Minibinder edits against an Actinomycetes glyoxalase-like domain-containing protein

A tryptophan on a strand near the N-terminus is the landmark of this site on the target, a glyoxalase-like domain-containing protein from Actinomycetes. Other aromatic strand residues and two leucine-bearing loops make up much of the surrounding surface. The binder is a helical miniprotein of 65 residues. All structures and binding changes here are computed predictions, not measurements.

Target sequence: MDKVVWWEVETSDPELFQRFHAALSGWSFEPAFADTELGADYWIITAGDRGIGGLQRADPSASPPSAGPRLYVAVDDLEAALGRVVALGGLVERSRVALGGDDRWFGIFRDPTGVSFGLWTGHAGRP

Starting binder: MKRLSKVFEKNPDYREAGKWLKEIYEKSDSKDFKRFIDRVDKDPNSQEEIAVMDVVLRRYLKKIQ

Modelled complex:
């Protein structure tokens, strides 16, 4: 069974999200891109001393509009998985992007209903 | 931000986004931003790097449109 390695949440009201989940679960939120030209409303969600995921403001102009989680699921073969996404009626939004010491990679797709997912792999692609 | 710059260069379609992030980093007075980027740059095993790549690439695409 594939493993979730990271997750993000998009919400229309990140300020309320932060108050609710701080009160419920003790989460804290690190503004990662504030006060920069990036200007992204993005926070690292922290439980104790560990970043567990990301929180961002949903883009009201997105088509389709998005809210809720984006899960990054580990796969053995990123290109095979992205090929299956297309064969099953999904849309690849971002093919292989390098991470780390050039030893991990991810991609992003939308399923046919418009829900966003990430794929992650520790396996280099083939030429 | 040495390691992150190299990561962007390994992504041939994203070299300009990497240059943009470097410019923002060098010009910024934001302690939260610099601390976050430095933390991610220092740890090649951090999954928080997904956030850096995703945000920078998405914002760069909006910027050039």
């Amino acid at each position: 069974m594939d493993k979730v390695v990271w997750w993000e949440v998009e919400t229309s009201d990140p300020e309320l999200f932060q108050r609710f989940h701080a009160a419920l679960s003790g989460w804290s939120f690190e503004p990662a891109f504030a006060d920069t030209e990036l200007g992204a409303d993005y926070w690292i969600i922290t439980a104790g001393d560990r970043g567990i995921g990301g929180l961002q403001r949903a883009d009201p102009s997105a088509s389709p509009p998005s809210a809720g989680p984006r899960l990054y699921v580990a796969v053995d073969d990123l290109e095979a998985a992205l090929g299956r996404v297309v064969a099953l009626g999904g849309l690849v939004e971002r093919s292989r992007v390098a991470l780390g010491g050039d030893d991990r990679w991810f991609g992003i797709f939308r399923d046919p209903t418009g829900v966003s997912f990430g794929l992650w792999t520790g396996h280099a692609g083939r030429p | 931000m040495k390691r992150l710059s190299k990561v962007f260069e390994k992504n041939p379609d994203y070299r300009e986004a990497g240059k943009w992030l470097k410019e923002i980093y060098e010009k910024s007075d934001s302690k939260d931003f610099k601390r976050f980027i430095d933390r991610v740059d220092k740890d090649p095993n951090s999954q928080e790097e997904i956030a850096v790549m995703d945000v920078v690439l998405r914002r760069y695409l909006k910027k050039i449109q």

Each mutant is made from the current lead, initially the starting binder, and edits always refer to binder positions.

1. In comparison to the current lead, the binder carrying I50V and V56R shows a large loss of predicted affinity. In the lead's helix 4, Ile50 rests on target Trp6, Tyr72 and Leu99, and Val56 on target Leu38. The mutant cannot be placed reliably. Shortening one hydrophobic side chain or putting a charge beside a leucine could each be responsible, and neither edit is kept.

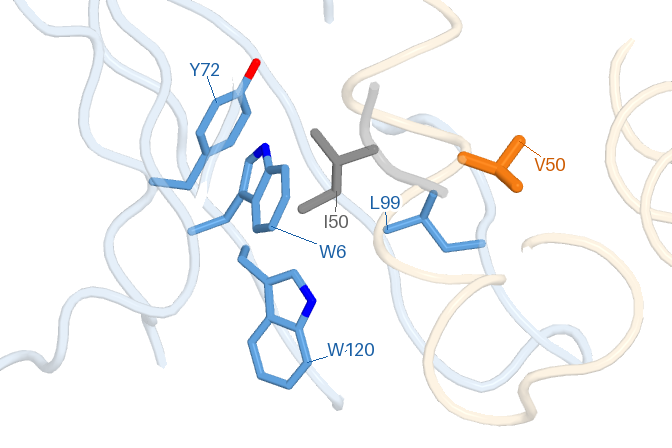
I50V overlaid on the earlier pose, with the old side chain gray, the new one orange, and target Trp6, Tyr72, Leu99 and Trp120 blue. Each close-up shows one of several predicted models, with close polar atoms joined by dashes; some don't hold up in repeat predictions, and the text doesn't count them.

2. Under F36S, predicted affinity for the target goes down sharply. Phe36, in binder helix 3, covers target Ala32, Phe33 and Ile44, and with serine there no dependable binding mode emerges. A small polar side chain probably cannot replace the ring on this nonpolar patch. Phe36 stays.

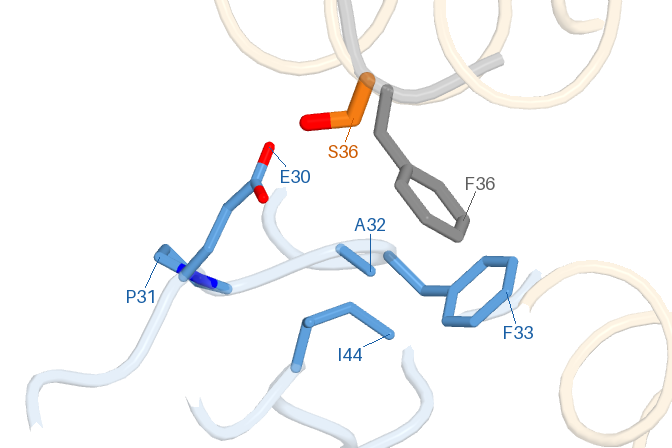
F36S overlaid on the earlier pose, near target Ala32, Phe33 and Ile44.

3. Consider V7S with R39Y. Relative to the current lead, modelled affinity is lowered. Val7 in helix 1 lies against target Ala98 and Leu99, whereas serine only grazes that loop. Arg39 in helix 3 forms a salt bridge with target Glu30, whereas tyrosine finds no lasting partner. New salt bridges from binder Glu49 to target Arg104 and binder Asp54 to target Arg94 apparently fail to compensate, and the mutant is dropped.

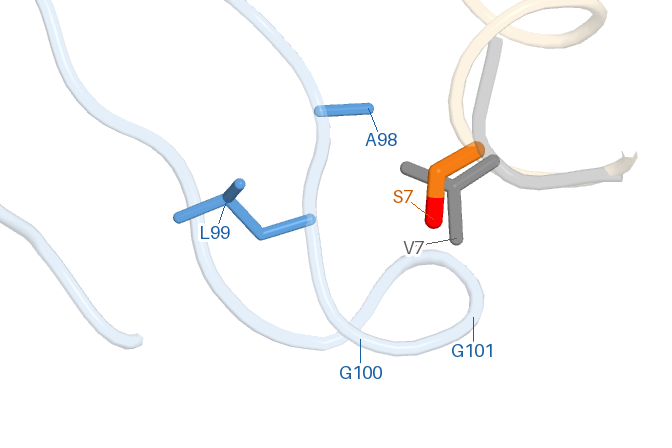
V7S beside target Ala98, Leu99, Gly100 and Gly101.

4. Compared with the current lead, the binder carrying I50L shows a loss of predicted affinity. Leucine keeps the contacts with target Trp6, Tyr72 and Leu99 and adds Phe106 and Trp120, so the local contacts do not explain the result. The cost may lie elsewhere: binder Met53 leaves target Val97, and binder Arg3 nears the like charge of target Arg104. Ile50 stays.

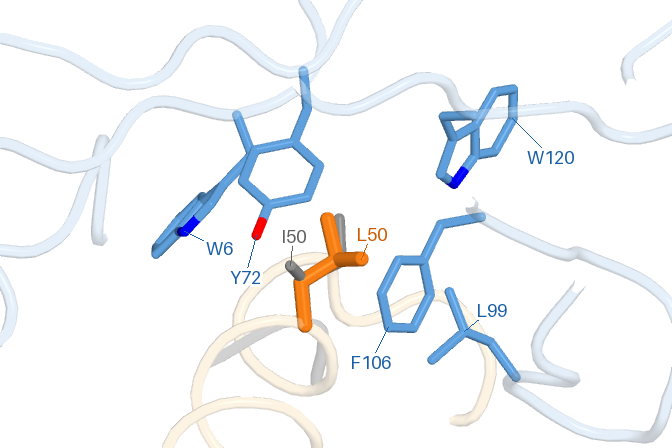
I50L among target Trp6, Tyr72, Leu99, Phe106 and Trp120.

5. Under R3Q and I50F, computed affinity falls steeply. Arg3 in helix 1 hydrogen-bonds to the backbone of target Gly100, while glutamine makes no stable contact. Phe50 reaches the same target residues as leucine did. The pocket may prefer isoleucine's shape to extra bulk, but the lost hydrogen bond could also matter. Both edits are discarded.

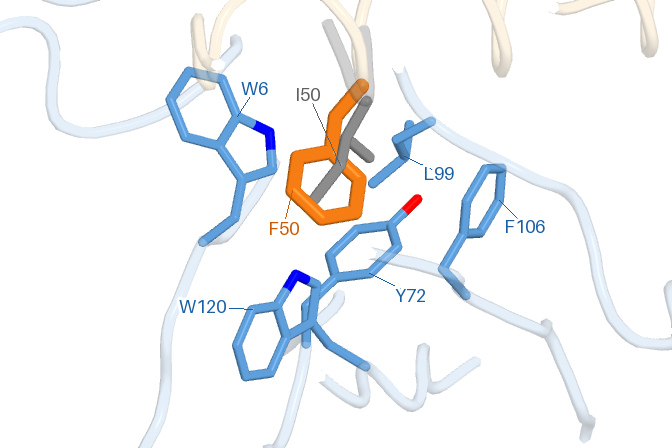
I50F among target Trp6, Tyr72, Leu99, Phe106 and Trp120.

6. Consider D32Y, S46L and Q47V together. Expected affinity is much lower than that of the current lead. Binder Asp32 in helix 3 only brushes target Glu30 and Pro31, binder Ser46 in a loop skims target Arg104, and Gln47 in helix 4 leans on target Trp6. The mutant has no trustworthy placement, so the contacts leave the cause open. The lead is unchanged.

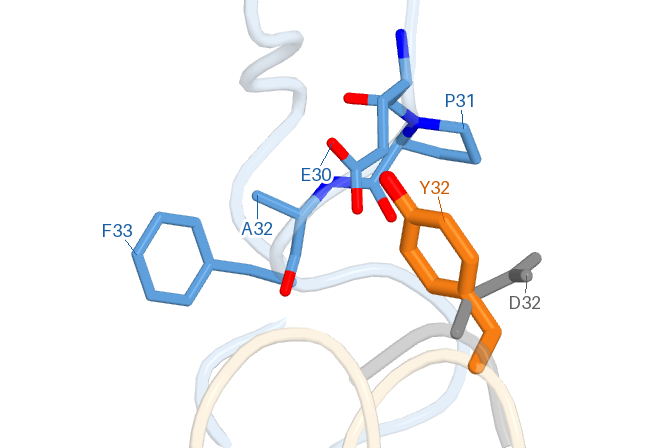
D32Y overlaid on the earlier pose, near target Glu30, Pro31, Ala32 and Phe33.

7. Against the current lead, the binder carrying Y14Q and M53V shows a large loss of modelled affinity. Tyr14 in helix 2 and Met53 in helix 4 both press on target Val97, and the methionine also reaches target Phe106. The smaller replacements may leave this patch poorly covered, though the mutant's position is too uncertain to tell. Neither is retained.

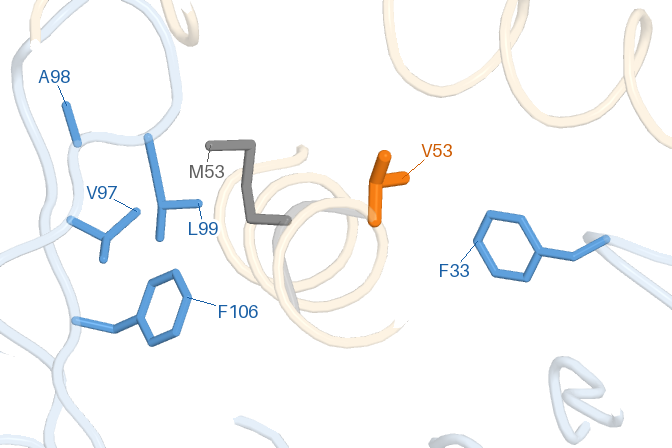
M53V overlaid on the earlier pose, near target Val97, Leu99 and Phe106.

8. Under L57Y, predicted affinity for the target goes up. Leu57 in helix 4 touches target Arg94 and Val97, while tyrosine lies against Arg94 alone, plausibly because a flat ring suits an arginine side chain. Binder Asp54 gains a salt bridge to that arginine, and binder Ile50 reaches target Phe106. Some contacts lapse, including those of binder Trp20 (a hydrogen bond to target Glu37) and binder Met53 (packing with target Val97). This mutant becomes the current lead.

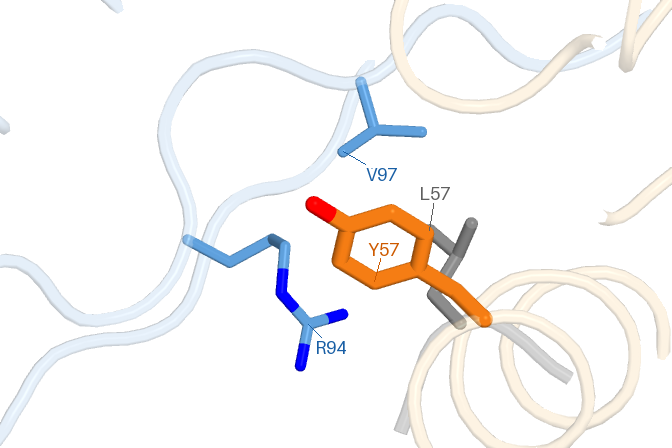
L57Y beside target Arg94 and Val97.

9. Consider I24T with Q47I. Relative to the current lead, computed affinity is raised. In helix 2, Thr24 keeps isoleucine's contacts with target Thr36 and Leu38 but not Glu37. Binder Ile47 gives up glutamine's hydrogen bond to target Trp120, yet still meets Trp6 and Trp120 and adds Val5. Binder Ile50 also trades target Leu99 for Trp120. Better nonpolar cover of the tryptophans is a plausible cause, although neither edit is tested alone. Both are carried forward.

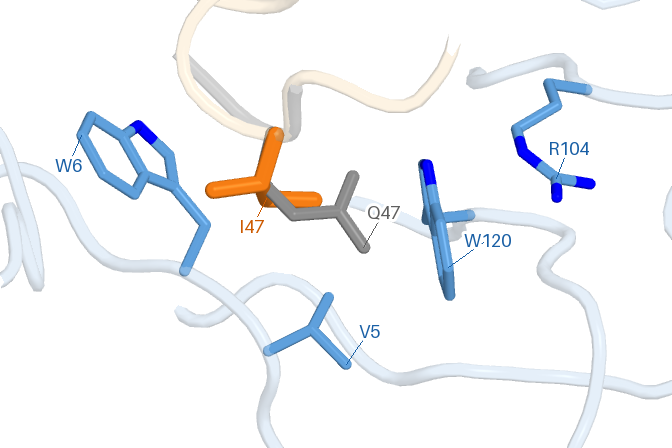
Q47I with target Val5, Trp6, Arg104 and Trp120.

10. In comparison to the current lead, the binder carrying V7I, A51P and R59M shows a gain in predicted affinity. Binder Ile7 keeps target Leu99 and extends to Gly100. In helix 4, Pro51 adds target Trp6 to alanine's contact with Tyr42, and Met59 stays on target Leu38 and Ala40 without arginine's hydrogen bond to the Leu38 backbone. The contacts of binder Trp20 and Met53 lost in mutant 8 return. Closer nonpolar fit may explain the gain, which belongs to the edits as a set. All three join the lead.

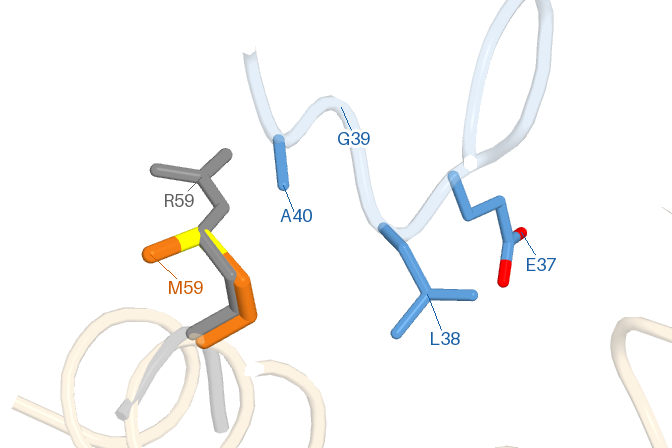
R59M beside target Glu37, Leu38, Gly39 and Ala40.

11. Under F36Y and R39W, modelled affinity goes down. Binder Tyr36 holds target Ala32 and Ile44 but loses target Phe33, and binder Trp39 forfeits the salt bridge to target Glu30 without settling anywhere else. Binder Ile50 also slips off target Trp6. As in mutant 3, an aromatic at position 39 accompanies a decline, which suggests that the charge pair is useful. The mutant is dropped.

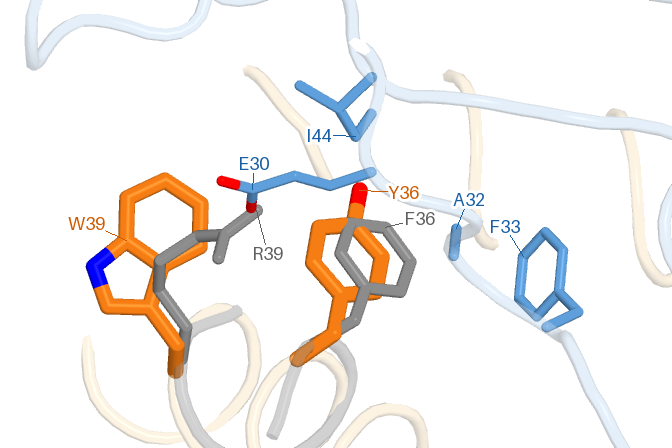
F36Y and R39W with target Glu30, Ala32, Phe33 and Ile44.

12. Consider R3Y with S30L. Predicted affinity is far below that of the current lead. Binder Arg3 now sits near target Arg104, and tyrosine removes that like-charge pairing but makes no persistent contact. Ser30, in a binder loop, hydrogen-bonds to the backbone of target Ala34, while leucine instead lies against target Asp35. The binder shifts, and its Trp20 loses target Glu37. The serine may help fix the binder's position, and neither edit is kept.

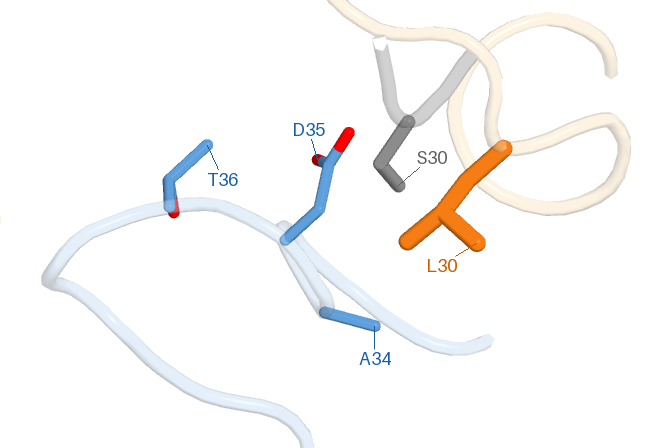
S30L beside target Ala34, Asp35 and Thr36.

13. Compared with the current lead, the binder carrying I7V and I47L shows a large loss of expected affinity. The lead's Ile7 meets target Leu99 and Gly100, and its Ile47 meets target Val5, Trp6 and Trp120. No convincing complex is found for the mutant. Since earlier leads tolerate Val7, suspicion falls on leucine's different branching at position 47, though that edit is not isolated. Both isoleucines stay.

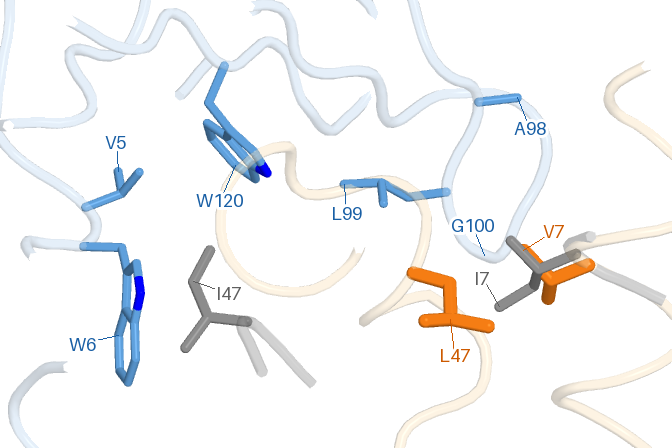
I47L and I7V overlaid on the earlier pose, with target Val5, Trp6, Leu99, Gly100 and Trp120.

14. Under I7R, N11H and D32N, computed affinity drops sharply. Binder Arg7 replaces nonpolar packing with hydrogen bonds along the target's Leu99 to Gly101 backbone and a salt bridge to Asp103, but lies near target Arg104. In a binder loop, His11 loses asparagine's contact with target Val97 and its hydrogen bond to the Ala98 backbone. Binder Asn32 still touches target Pro31. The new polar contacts may not repay the cost of shedding water and nearing a like charge. The lead stands.

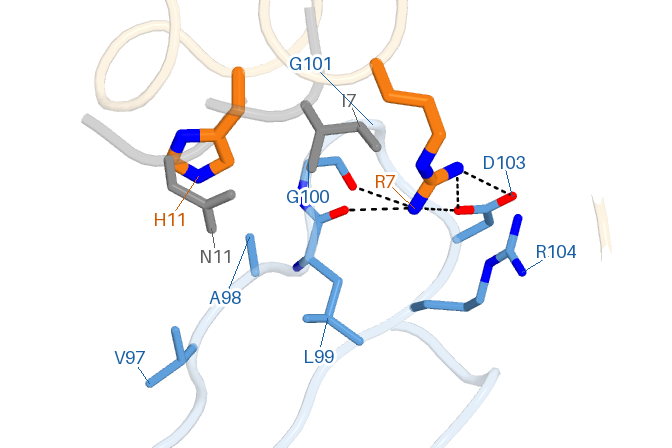
I7R and N11H with target Val97 to Gly101, Asp103 and Arg104.

15. Consider F33S. Relative to the current lead, predicted affinity is greatly lowered. The binder's Phe33, in helix 3, nestles among the target's Phe33, Thr36 and Leu38, and the serine mutant has no well-defined position on the target. Like binder Phe36 a turn away, this ring appears to be a hydrophobic anchor, and it may also support the binder's fold. It is retained.

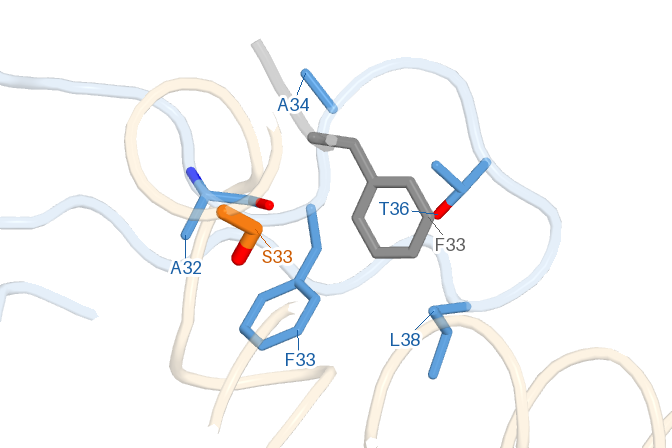
F33S overlaid on the earlier pose, near target Phe33, Thr36 and Leu38.

16. Against the current lead, the binder carrying N11Y shows a large loss of modelled affinity. Binder Asn11 contacts target Val97 and Ala98 and hydrogen-bonds to the Ala98 backbone, while tyrosine keeps only the packing with Ala98. The neighbouring binder Lys10 loses its hold on target Ala98 and the Leu99 backbone. A compact amide seems to suit this stretch better than a ring, consistent with His11 in mutant 14. Asn11 stays.

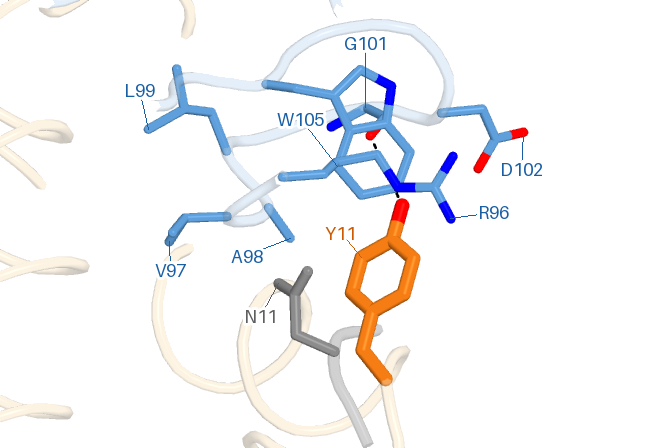
N11Y near target Val97, Ala98 and Leu99.

17. Under S28T and E49S, expected affinity goes down steeply. Ser28, in a binder loop, makes only glancing contact with target Asp35 and Thr36. Glu49 in helix 4 lies along target Leu99, hydrogen-bonds to the Gly100 backbone and pairs with Arg104. Serine lacks that reach and charge, making E49S the likelier cause, but the edits come together and the mutant cannot be positioned with confidence. Both are discarded.

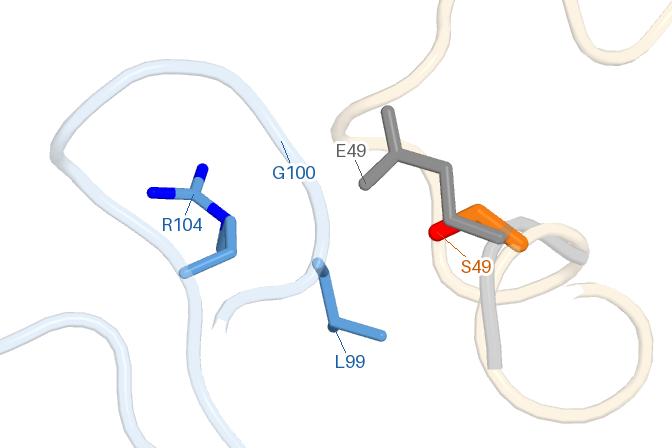
E49S with target Leu99, Gly100 and Arg104.

18. Consider E48P with M53I. Relative to the current lead, predicted affinity is much reduced. In helix 4, Pro48 touches target Trp6 as glutamate did, while Ile53 meets target Leu99 in place of methionine's Val97 and Phe106. Binder Lys10 and Asn11 lose their hydrogen bonds to target Leu99 and Ala98. As in mutant 7, a branched residue may lack methionine's reach, though proline could also disturb the helix. Neither edit is kept.

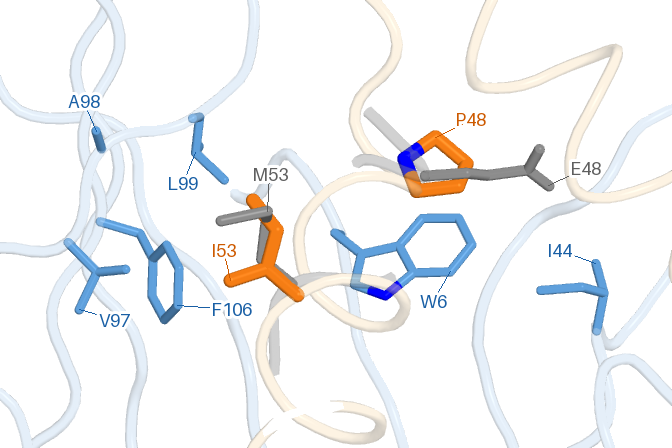
M53I and E48P with target Trp6, Val97, Leu99 and Phe106.

The best design overall is mutant 10, which carries V7I, I24T, Q47I, A51P, L57Y and R59M. It is predicted to bind far better than the starting binder, with a confidently modelled interface.

Final binder: MKRLSKIFEKNPDYREAGKWLKETYEKSDSKDFKRFIDRVDKDPNSIEEIPVMDVVYRMYLKKIQ

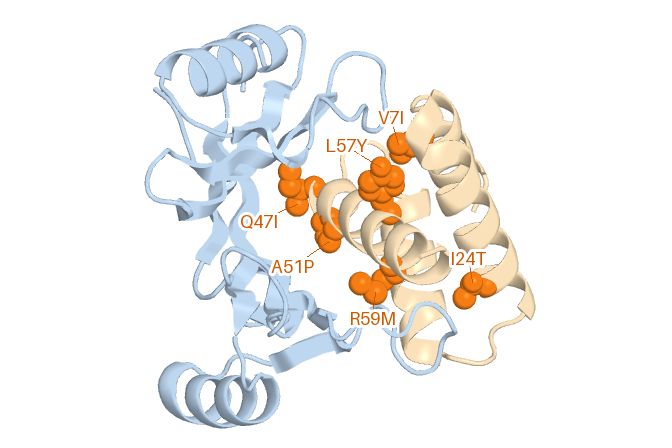
The final complex, with the target pale blue, the binder pale orange and side chains that differ from the start as orange spheres.

On the target's strands, the predictions favor closely fitted nonpolar side chains from helix 4: isoleucines at binder positions 47 and 50 against target Trp6 and Trp120, and a flexible methionine at 53 spanning target Val97 and Phe106. Tyrosine at 57, against target Arg94, is the only gain traced to a single edit. Binder Ile7, Thr24, Ile47, Pro51 and Met59 are supported only in combination.

On the target loop bearing Phe33 and Leu38, the predictions favor phenylalanines at binder positions 33 and 36, probably helped by binder Ser30 and by binder Arg39 pairing with target Glu30. Along the target's Val97 to Arg104 stretch, they favor binder Asn11 for its backbone hydrogen bond and, less certainly, an aliphatic residue at 7 and glutamate at 49.

The predictions disfavor serine in place of either phenylalanine, tyrosine at 11 and even the conservative leucine at 50. Combined edits also caution against branched residues at 53, aromatics at 39 and polar residues at 7. Touching more of this target does not by itself raise predicted affinity.